Client: Let's begin with the target, the flagellar protein FliT from Petrotogaceae, possibly one domain of it. FliT proteins are known as chaperones in flagellum assembly.
Target sequence: MSEEKIEFLLSEIGNIENNLDNSLKNSDFEGFSKSLEERYLLLKQLEYYKTDPRVLEVVNSILKKDSARHDLIIDQINKLKVNQLQIQKSKKAMKNGYLKVEEGMRRHNINKSG
The binder is a nanobody, numbered sequentially along the chain shown.
Starting binder sequence: QVQLQESGGGLVQAGGSLRLSCAASERISGSYTMGWFRQGPGKEREFAAAISWSSGSTYYADSVKGRFTISRDNDKNTVYLQMNSLKPDDTAVYYCAALDIRKYPFIDEPEYYAYWGQGTQVTVSS

Computed backbone of the complex, before any changes:
């Protein structure tokens, strides 16, 4: 597997990280939630390479930023109640992409006899 | 919706160079990765190169690395493939394609690319 492919995917995560910050700056919680889902898909591709130092560095940076983002979102909930549902989706997407995988697996199993 | 049109193919002797262009009919979104694929005689379509529309990051197949250079011009809505040190094995129909990497982050797998050009023939004679 090419190291250049890892660098390509990490660059795309960087772009998404910028979108996450811009969405919070503009109180665009729908955009924030969408960017979290996009980030999850890219991070899942990198999960196979979780011991790579470049991947670890980016994941650690994301964990730091997400902690700060989490605090900011909670503060904004008190100010922007109109977007409560989107904020709940954003928190869920940030903490556990596994729920979306499990939902997909359940729908897949229901649609198949077997 | 997005239409892609390749140009610049032709006949060239081994060791020569060609530059392919791919023009998009609409403004390309920053979430897209643009790619070049090729299909040689009797072979399956294979990945050659990709470029991120927003960042300009590039990724190459091992078989073309060091010889091919992908680039883009955001203002002209165009992707380029500069092909140097061409070999007879590079003979193929070359296709431009577009992938929404944020939905399908599989940059070297043709089945996930949503939009395709009609292709341009490159023939490298020995």
What does the site look like?

Consultant: It is mostly helical. One stretch runs from Glu4 to Asn19 and another from Lys34 to Gln45, with Met1 and Ser2 in a loop beside them. Greasy residues such as Phe8, Leu9, Leu41 and Leu42 sit among acids (Glu4, Glu12, Glu37, Glu38), lysines (Lys5, Lys34) and polar residues (Ser11, Asn15, Gln45). Nothing here is measured in a lab: a structure prediction model supplies the structures, and its scoring of the interface decides each outcome. For the starting binder, the first template, it finds no placement it trusts.

Client: So no contact can be assigned to the old residues yet. I would like to ask, if you don't mind, whether Tyr59→Asp in CDR2 with Lys103→Leu in CDR3 is bad news for the predicted binding.

Consultant: Yes, it's predicted to be bad news, and the template stays. The variant has no reliable placement either. One change swaps a large aromatic for a small acid, the other a positive charge for a greasy side chain; the model doesn't show which one hurts.

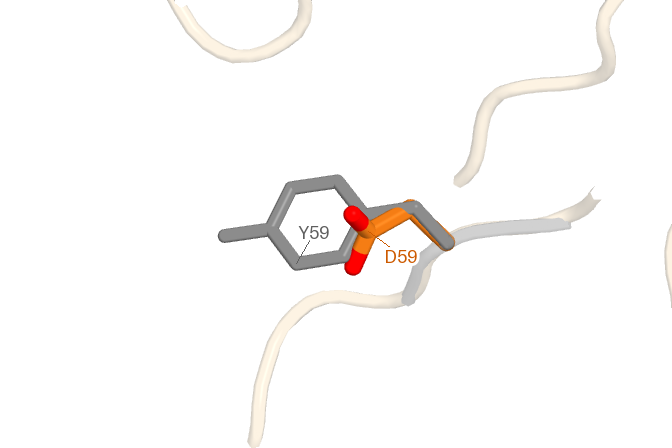
Close-up of Tyr59→Asp with the old binder laid onto the new pose, old side chain gray and new one orange; no target residue, which would be blue, is close enough to be drawn. Only one of the repeated predictions is pictured each time, with dashes for its possible hydrogen bonds; the text counts only contacts that most of the models share.

Client: Suppose Thr33→Leu in CDR1, and Ala50→Val and Ser52→Asp in CDR2, were present. The old contacts are still unknown. Would this become a poorer predicted binder of the target?

Consultant: Yes, a poorer one by prediction, so the template is kept. No dependable placement appears, and no contacts explain the drop. Two changes add greasy bulk and one adds negative charge, but their effects can't be separated.

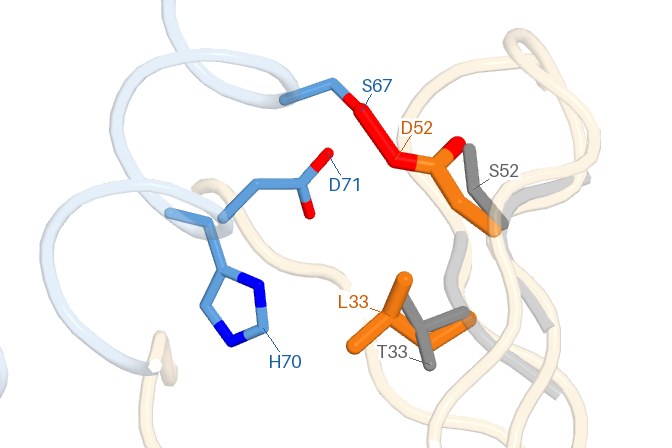
Close-up of Ser52→Asp and Thr33→Leu, the old binder laid onto the new pose, with the target's Ser67, His70 and Asp71.

Client: Rank Ile101→Val plus Arg102→Ser, both in CDR3, against the template, again without known contacts. Which is predicted to bind more strongly?

Consultant: The template is predicted to bind more strongly, and it remains. The new design is also left without a trusted placement. Valine is only slightly smaller than isoleucine, while serine removes a positive charge. Either could matter; the contacts can't say.

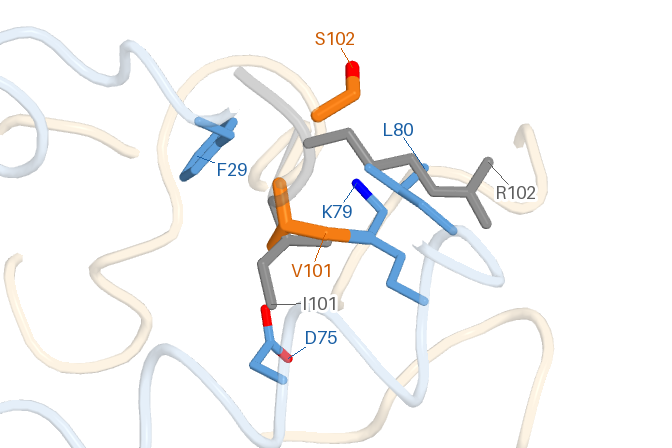
Close-up of Arg102→Ser and Ile101→Val, the old binder laid onto the new pose, with the target's Phe29, Asp75, Lys79 and Leu80.

Client: Next, Thr58→Phe and Tyr59→Arg in CDR2 with Arg102→His in CDR3, the old residues still having no assigned contacts. Is this combination bad news for predicted binding?

Consultant: Yes, the prediction is bad news, and the template is unchanged. The model still can't place the binder with confidence. Aromatic bulk arrives at 58 and leaves 59, but nothing in the contacts singles out a culprit.

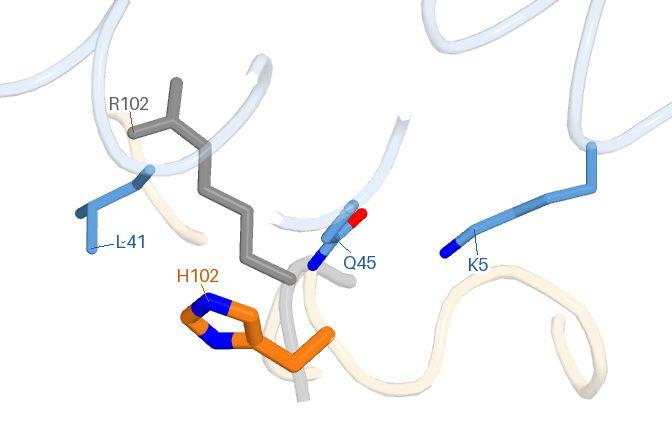
Close-up of Arg102→His, the old binder laid onto the new pose, with the target's Lys5, Leu41 and Gln45.

Client: Suppose Lys103→Asn, in CDR3, were present alone. The lysine has no assigned contact. Would this be a poorer predicted binder?

Consultant: No, a better one, by a large predicted margin. This design becomes the template, and a confident placement emerges. Asn103 itself only grazes the target's Gln45, so its contact hardly accounts for the gain. Perhaps a smaller, uncharged side chain suits the loop better here.

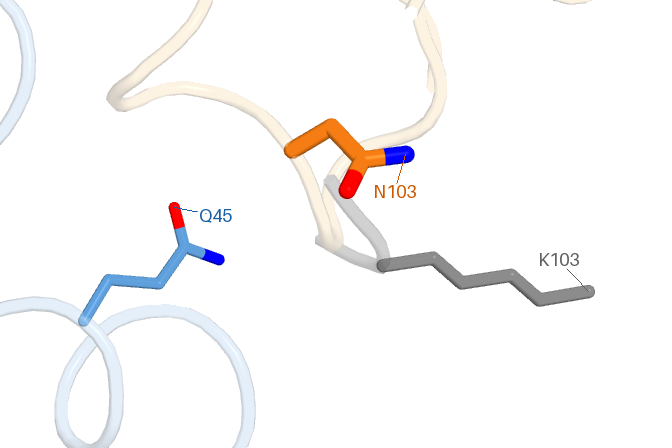
Close-up of Lys103→Asn, the old binder laid onto the new pose, with the target's Gln45.

Client: In CDR2 of the new template, Ser57 lies against the target's Phe8 and hydrogen-bonds to its Ser11 and Glu12, while Thr58 just brushes Phe8. Rank Ser57→Arg plus Thr58→Asn against that template: which is predicted to bind more strongly?

Consultant: The template, by a wide predicted margin, so it stays. The variant loses its confident placement. Arginine is far larger than serine and may not fit this snug polar spot, though the change at 58 may contribute.

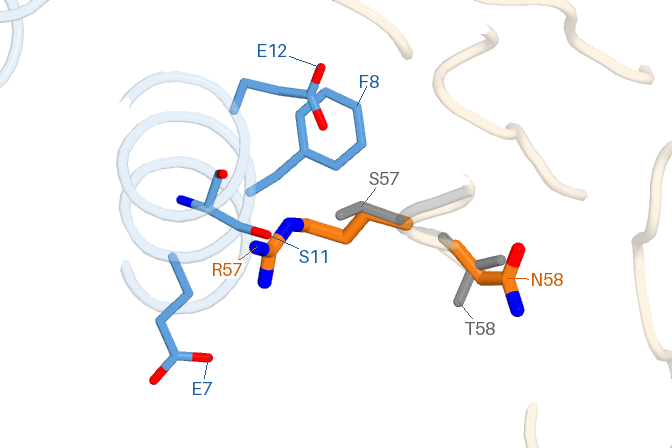
Close-up of Ser57→Arg and Thr58→Asn, the variant laid onto the earlier design's pose, with the target's Glu7, Phe8, Ser11 and Glu12.

Client: In CDR1, Gly30 has no steady contact with the target and Ser31 only skims its Glu38. Is Gly30→Ser with Ser31→Arg bad news for predicted binding?

Consultant: No, it's predicted to be good news, and this design becomes the template. Ser30 now hydrogen-bonds to the target's Lys34 and Glu38, and Arg31 lies against Glu38. The binder's Pro105 also gains a backbone hydrogen bond to the target's Lys5. Arginine's positive charge probably suits this acidic patch, but the two changes aren't separated.

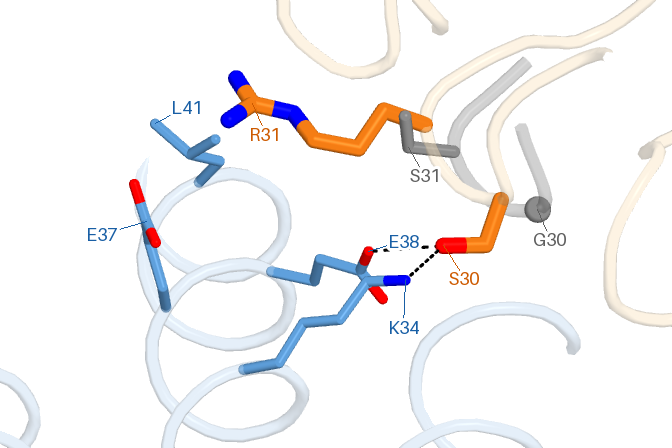
Close-up of Ser31→Arg and Gly30→Ser with the target's Lys34, Glu37, Glu38 and Leu41.

Client: Ile101, in CDR3, nestles against the target's Glu38, Leu41 and Leu42, and its backbone hydrogen-bonds to Gln45. Suppose Ile101→Thr were present. Would this be a poorer predicted binder?

Consultant: Yes, a much poorer one by prediction, and the template holds. The confident placement disappears with this single change. Threonine is smaller and more polar, so it likely gives the target's two leucines less greasy surface to meet.

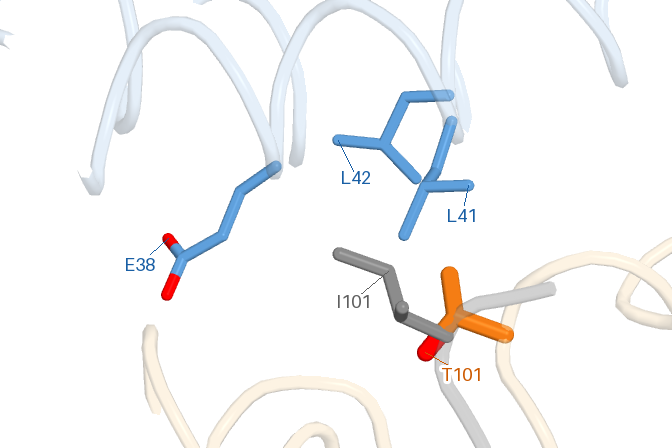
Close-up of Ile101→Thr with the target's Glu38, Leu41 and Leu42.

Client: Now Ser52→Ile in CDR2, with Arg102→Lys and Phe106→Tyr in CDR3. Ser52 touches the target's Phe8 and hydrogen-bonds to Glu12; Arg102 covers Leu41 and makes a backbone hydrogen bond to Gln45; Phe106 rests on Tyr48. Rank this against the template by predicted strength.

Consultant: The template is predicted to be far stronger and is retained. The variant has no trustworthy placement. Isoleucine can't replace serine's side-chain hydrogen bond to the target's Glu12, a possible reason, but three changes arrive together.

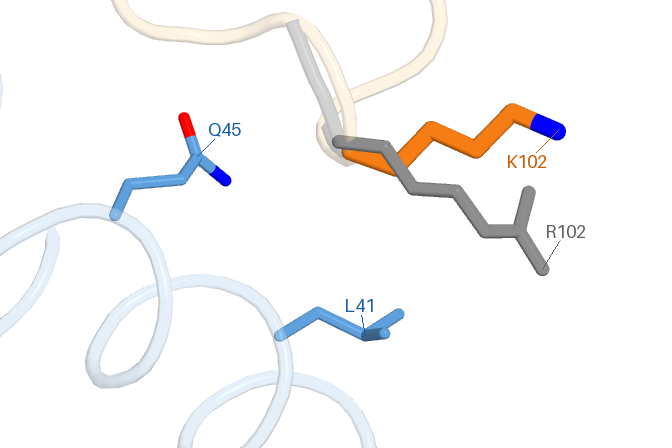
Close-up of Arg102→Lys, the variant laid onto the earlier design's pose, with the target's Leu41 and Gln45.

Client: Next, Ser55→Gly in CDR2, with Arg102→Lys and Pro105→Glu in CDR3. Ser55 hydrogen-bonds to the target's Glu12 and touches Asn15. Arg102 has the contacts just described. Pro105 makes a backbone hydrogen bond to Lys5 and lies against Gln45 and Tyr48. Is this bad news for predicted binding?

Consultant: No, the prediction is good news, and this design becomes the template. Gly55 makes a backbone hydrogen bond to the target's Asn15. Lys102 keeps the backbone bond to Gln45 but not the cover over Leu41. Glu105 makes backbone bonds to Lys5 and Gln45 and still lies against Gln45. Elsewhere, Ser57 gains a hydrogen bond to Asn15 and Tyr104 reaches Leu9, while Ser54 and Phe106 lose contacts. Glutamate's negative charge near the target's Lys5 may help, but the gain belongs to the set.

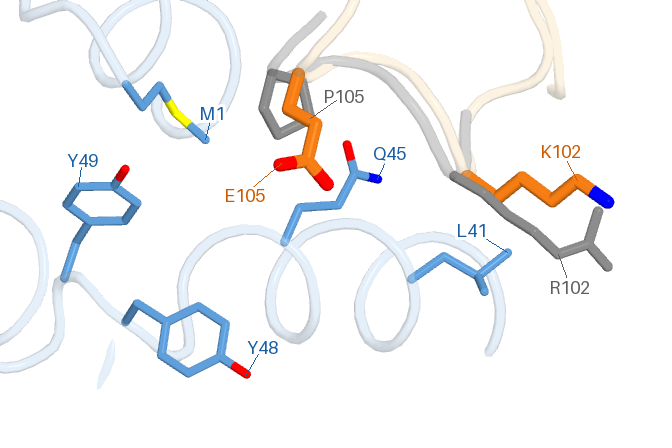
Close-up of Pro105→Glu and Arg102→Lys with the target's Met1, Leu41, Gln45, Tyr48 and Tyr49.

Client: Arg31 now forms a salt bridge with the target's Glu37 and lies against Glu38. Ser57 touches Phe8 and Glu12 and hydrogen-bonds to Ser11, Glu12 and Asn15. Glu105 has the contacts you just gave. Suppose Arg31→Thr, Ser57→Thr and Glu105→Pro were present. Would this be a poorer predicted binder?

Consultant: Yes, much poorer by prediction, so the template stands. Thr31 still touches the target's Glu38 but has no salt bridge. Thr57 keeps the hydrogen bonds. Pro105 lies against Gln45 and Tyr48 without the backbone bonds. Losing arginine's charge beside the acids is a likely factor, though not an isolated one.

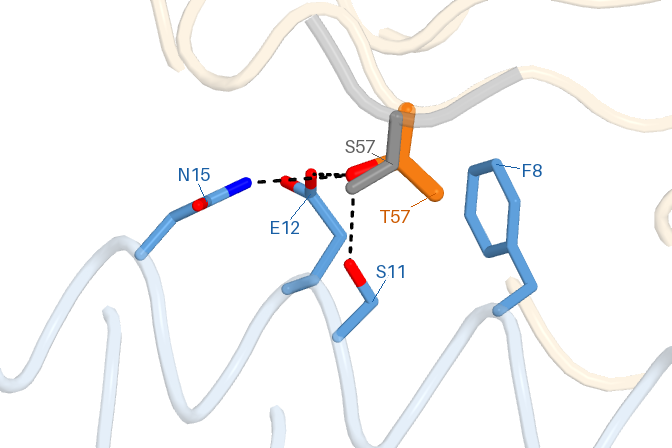
Close-up of Ser57→Thr with the target's Phe8, Ser11, Glu12 and Asn15.

Client: Gly55 has its backbone bond to the target's Asn15. In CDR3, Tyr104 covers Phe8, Leu9, Glu12 and Leu42, with a backbone hydrogen bond to Gln45. Rank Gly55→Leu plus Tyr104→Asp against the template: which is predicted to bind more strongly?

Consultant: The template, by a large predicted margin, and it is kept. The variant's confident placement is gone. A small, negatively charged aspartate is probably a poor substitute for tyrosine among greasy residues and close to the target's Glu12, but Leu55 may also do harm.

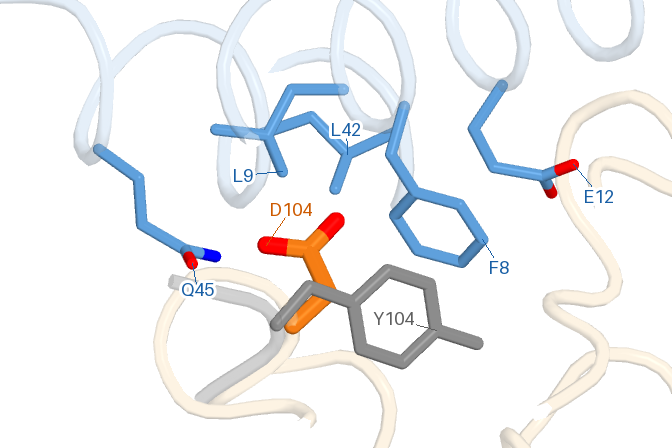
Close-up of Tyr104→Asp, the variant laid onto the earlier design's pose, with the target's Phe8, Leu9, Glu12, Leu42 and Gln45.

Client: Then take Tyr104→Leu alone, replacing the same tyrosine with its same contacts. Is it bad news for predicted binding?

Consultant: Yes, it's predicted to be bad news, and the template stays. Yet Leu104 touches the same target residues and keeps the backbone bond to Gln45. Nearby, Gly55 loses its bond to Asn15, while Ser54 gains one to Glu12 and Lys102 covers Leu41. The contacts don't settle the matter; loss of the aromatic ring is a plausible reason.

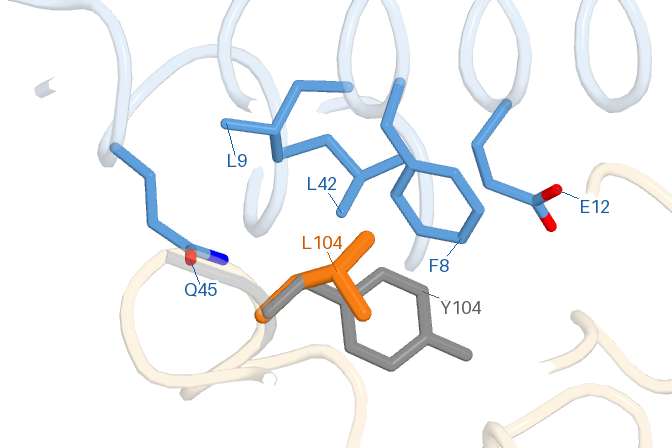
Close-up of Tyr104→Leu with the target's Phe8, Leu9, Glu12, Leu42 and Gln45.

Client: Suppose Ser57→Gly in CDR2, with Lys102→Ser and Asp108→Glu in CDR3, were present. Ser57 has its contacts with the target's Phe8, Ser11, Glu12 and Asn15, Lys102 its backbone bond to Gln45, and Asp108 a salt bridge with Lys5. Would this be a poorer predicted binder?

Consultant: Yes, a far poorer one by prediction, and the template remains. Gly57 only skims the target's Phe8, Ser11 and Glu12. Ser102 keeps the backbone bond and touches Leu41, and Glu108 keeps the salt bridge. Glycine has no side chain to hydrogen-bond, which may explain much of the loss, though the changes come together.

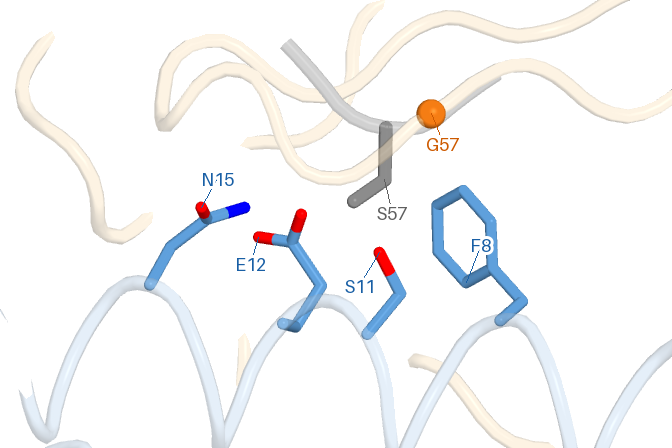
Close-up of Ser57→Gly with the target's Phe8, Ser11, Glu12 and Asn15.

Client: Rank Gly55→Gln plus Tyr104→Trp against the template, where Gly55 bonds to the target's Asn15 through its backbone and Tyr104 covers Phe8, Leu9, Glu12 and Leu42. Which is predicted to bind more strongly?

Consultant: The template is predicted to bind more strongly and carries on. Trp104 retains tyrosine's listed contacts, including the backbone bond to Gln45. Gln55 lies against the target's Glu12 and Asn15 but loses the backbone bond, and Ser57 loses its bond to Asn15. The added bulk at either position may disturb the fit.

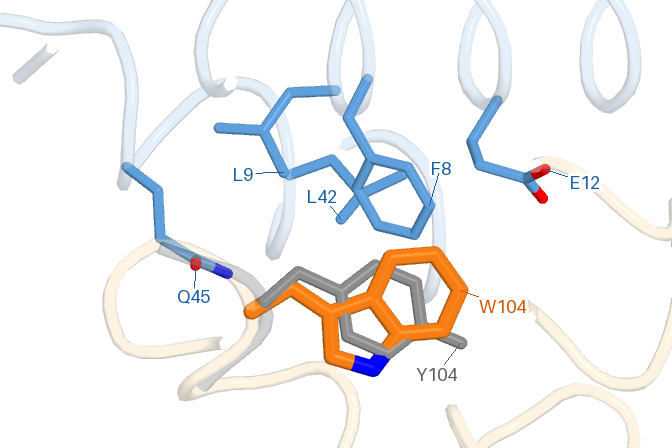
Close-up of Tyr104→Trp with the target's Phe8, Leu9, Glu12, Leu42 and Gln45.

Client: What about Ser29→Glu in CDR1, Tyr59→Lys in CDR2 and Glu105→Ser in CDR3? Ser29 grazes the target's Lys34, Tyr59 covers Glu4, Lys5 and Phe8, and Glu105 has its backbone bonds to Lys5 and Gln45. Is this bad news for predicted binding?

Consultant: Yes, the prediction is bad news, and the template is unchanged. Glu29 has no steady contact. Lys59 gains a salt bridge with the target's Glu4 but gives up the aromatic cover. Ser105 keeps the backbone bonds and adds a side-chain bond to Gln45. Tyr104 loses Leu9 and Ile107 loses Lys5. The charge pair may not repay the lost aromatic surface, but no single change can be blamed.

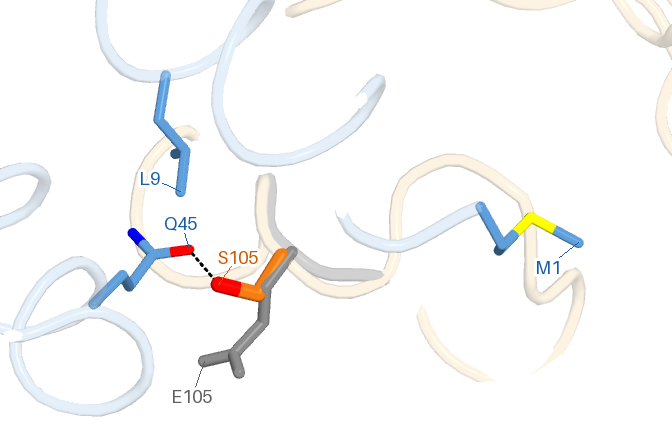
Close-up of Glu105→Ser with the target's Met1, Leu9 and Gln45.

Client: Suppose Gly55→Ser were present alone, in place of the glycine whose backbone bonds to the target's Asn15. Would this be a poorer predicted binder?

Consultant: No, about as good as before by prediction, so the template is kept. Ser55 hydrogen-bonds to the target's Glu12 and touches Asn15. Ser54 gains a bond to Asn15 while Ser57 loses one. These small polar exchanges seem to balance.

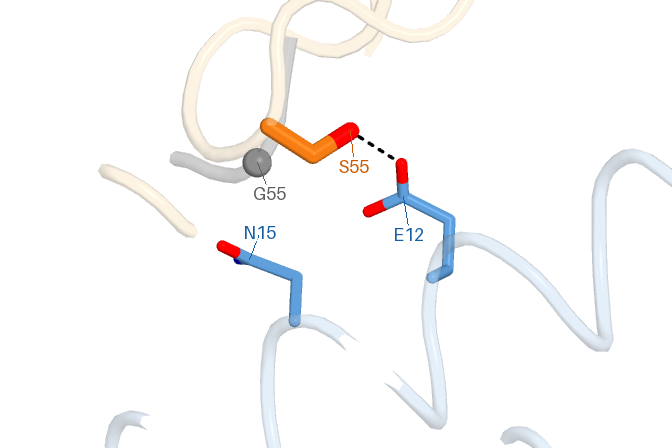
Close-up of Gly55→Ser with the target's Glu12 and Asn15.

Client: Which design is the overall best, then?

Consultant: The one that brings in Ser55→Gly, Arg102→Lys and Pro105→Glu, on top of Lys103→Asn, Gly30→Ser and Ser31→Arg. It is predicted to be far better than the starting binder, with a confident interface.
Final binder sequence: QVQLQESGGGLVQAGGSLRLSCAASERISSRYTMGWFRQGPGKEREFAAAISWSGGSTYYADSVKGRFTISRDNDKNTVYLQMNSLKPDDTAVYYCAALDIKNYEFIDEPEYYAYWGQGTQVTVSS

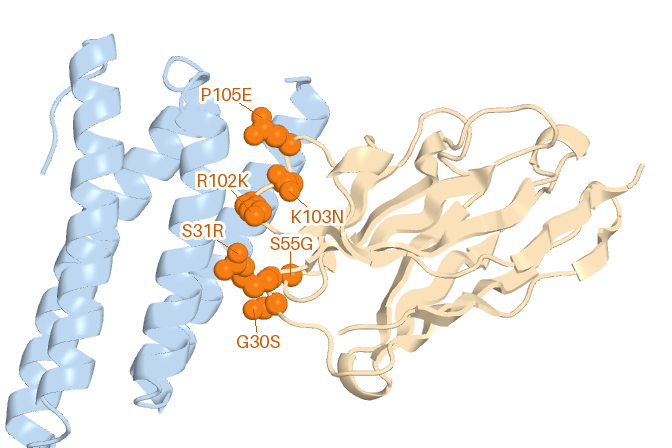
The whole final complex, target pale blue and binder pale orange, with the side chains that differ from the start as orange spheres.

Client: What does this target want from a binder?

Consultant: The predictions favor a greasy CDR3 core. Ile101 meets the target's Leu41 and Leu42, and threonine there is strongly disfavored. Tyr104 covers Phe8, Leu9 and Leu42; leucine alone is worse, and aspartate and tryptophan fail only in company, so tyrosine is the safest choice.

In CDR2, position 57 favors a small side chain that can hydrogen-bond to the target's Ser11, Glu12 and Asn15. Designs with arginine, glycine or threonine there all fare far worse, though always alongside other changes. Position 55 accepts glycine or serine equally; the designs with leucine or glutamine do worse, again in combination. An aromatic at 59 looks useful over Glu4, Lys5 and Phe8, with the same doubt.

Charge should complement the target: positive at 31, facing Glu37 and Glu38, and negative at 108, facing Lys5. Glutamate at 105 belongs to the best design, but its own share is unproven. At 103, asparagine is strongly favored over lysine, even though its contact is slight. Above all, avoid trading the greasy core for polar or acidic side chains, or crowding the small polar spots. Whether any of these designs really binds remains unknown.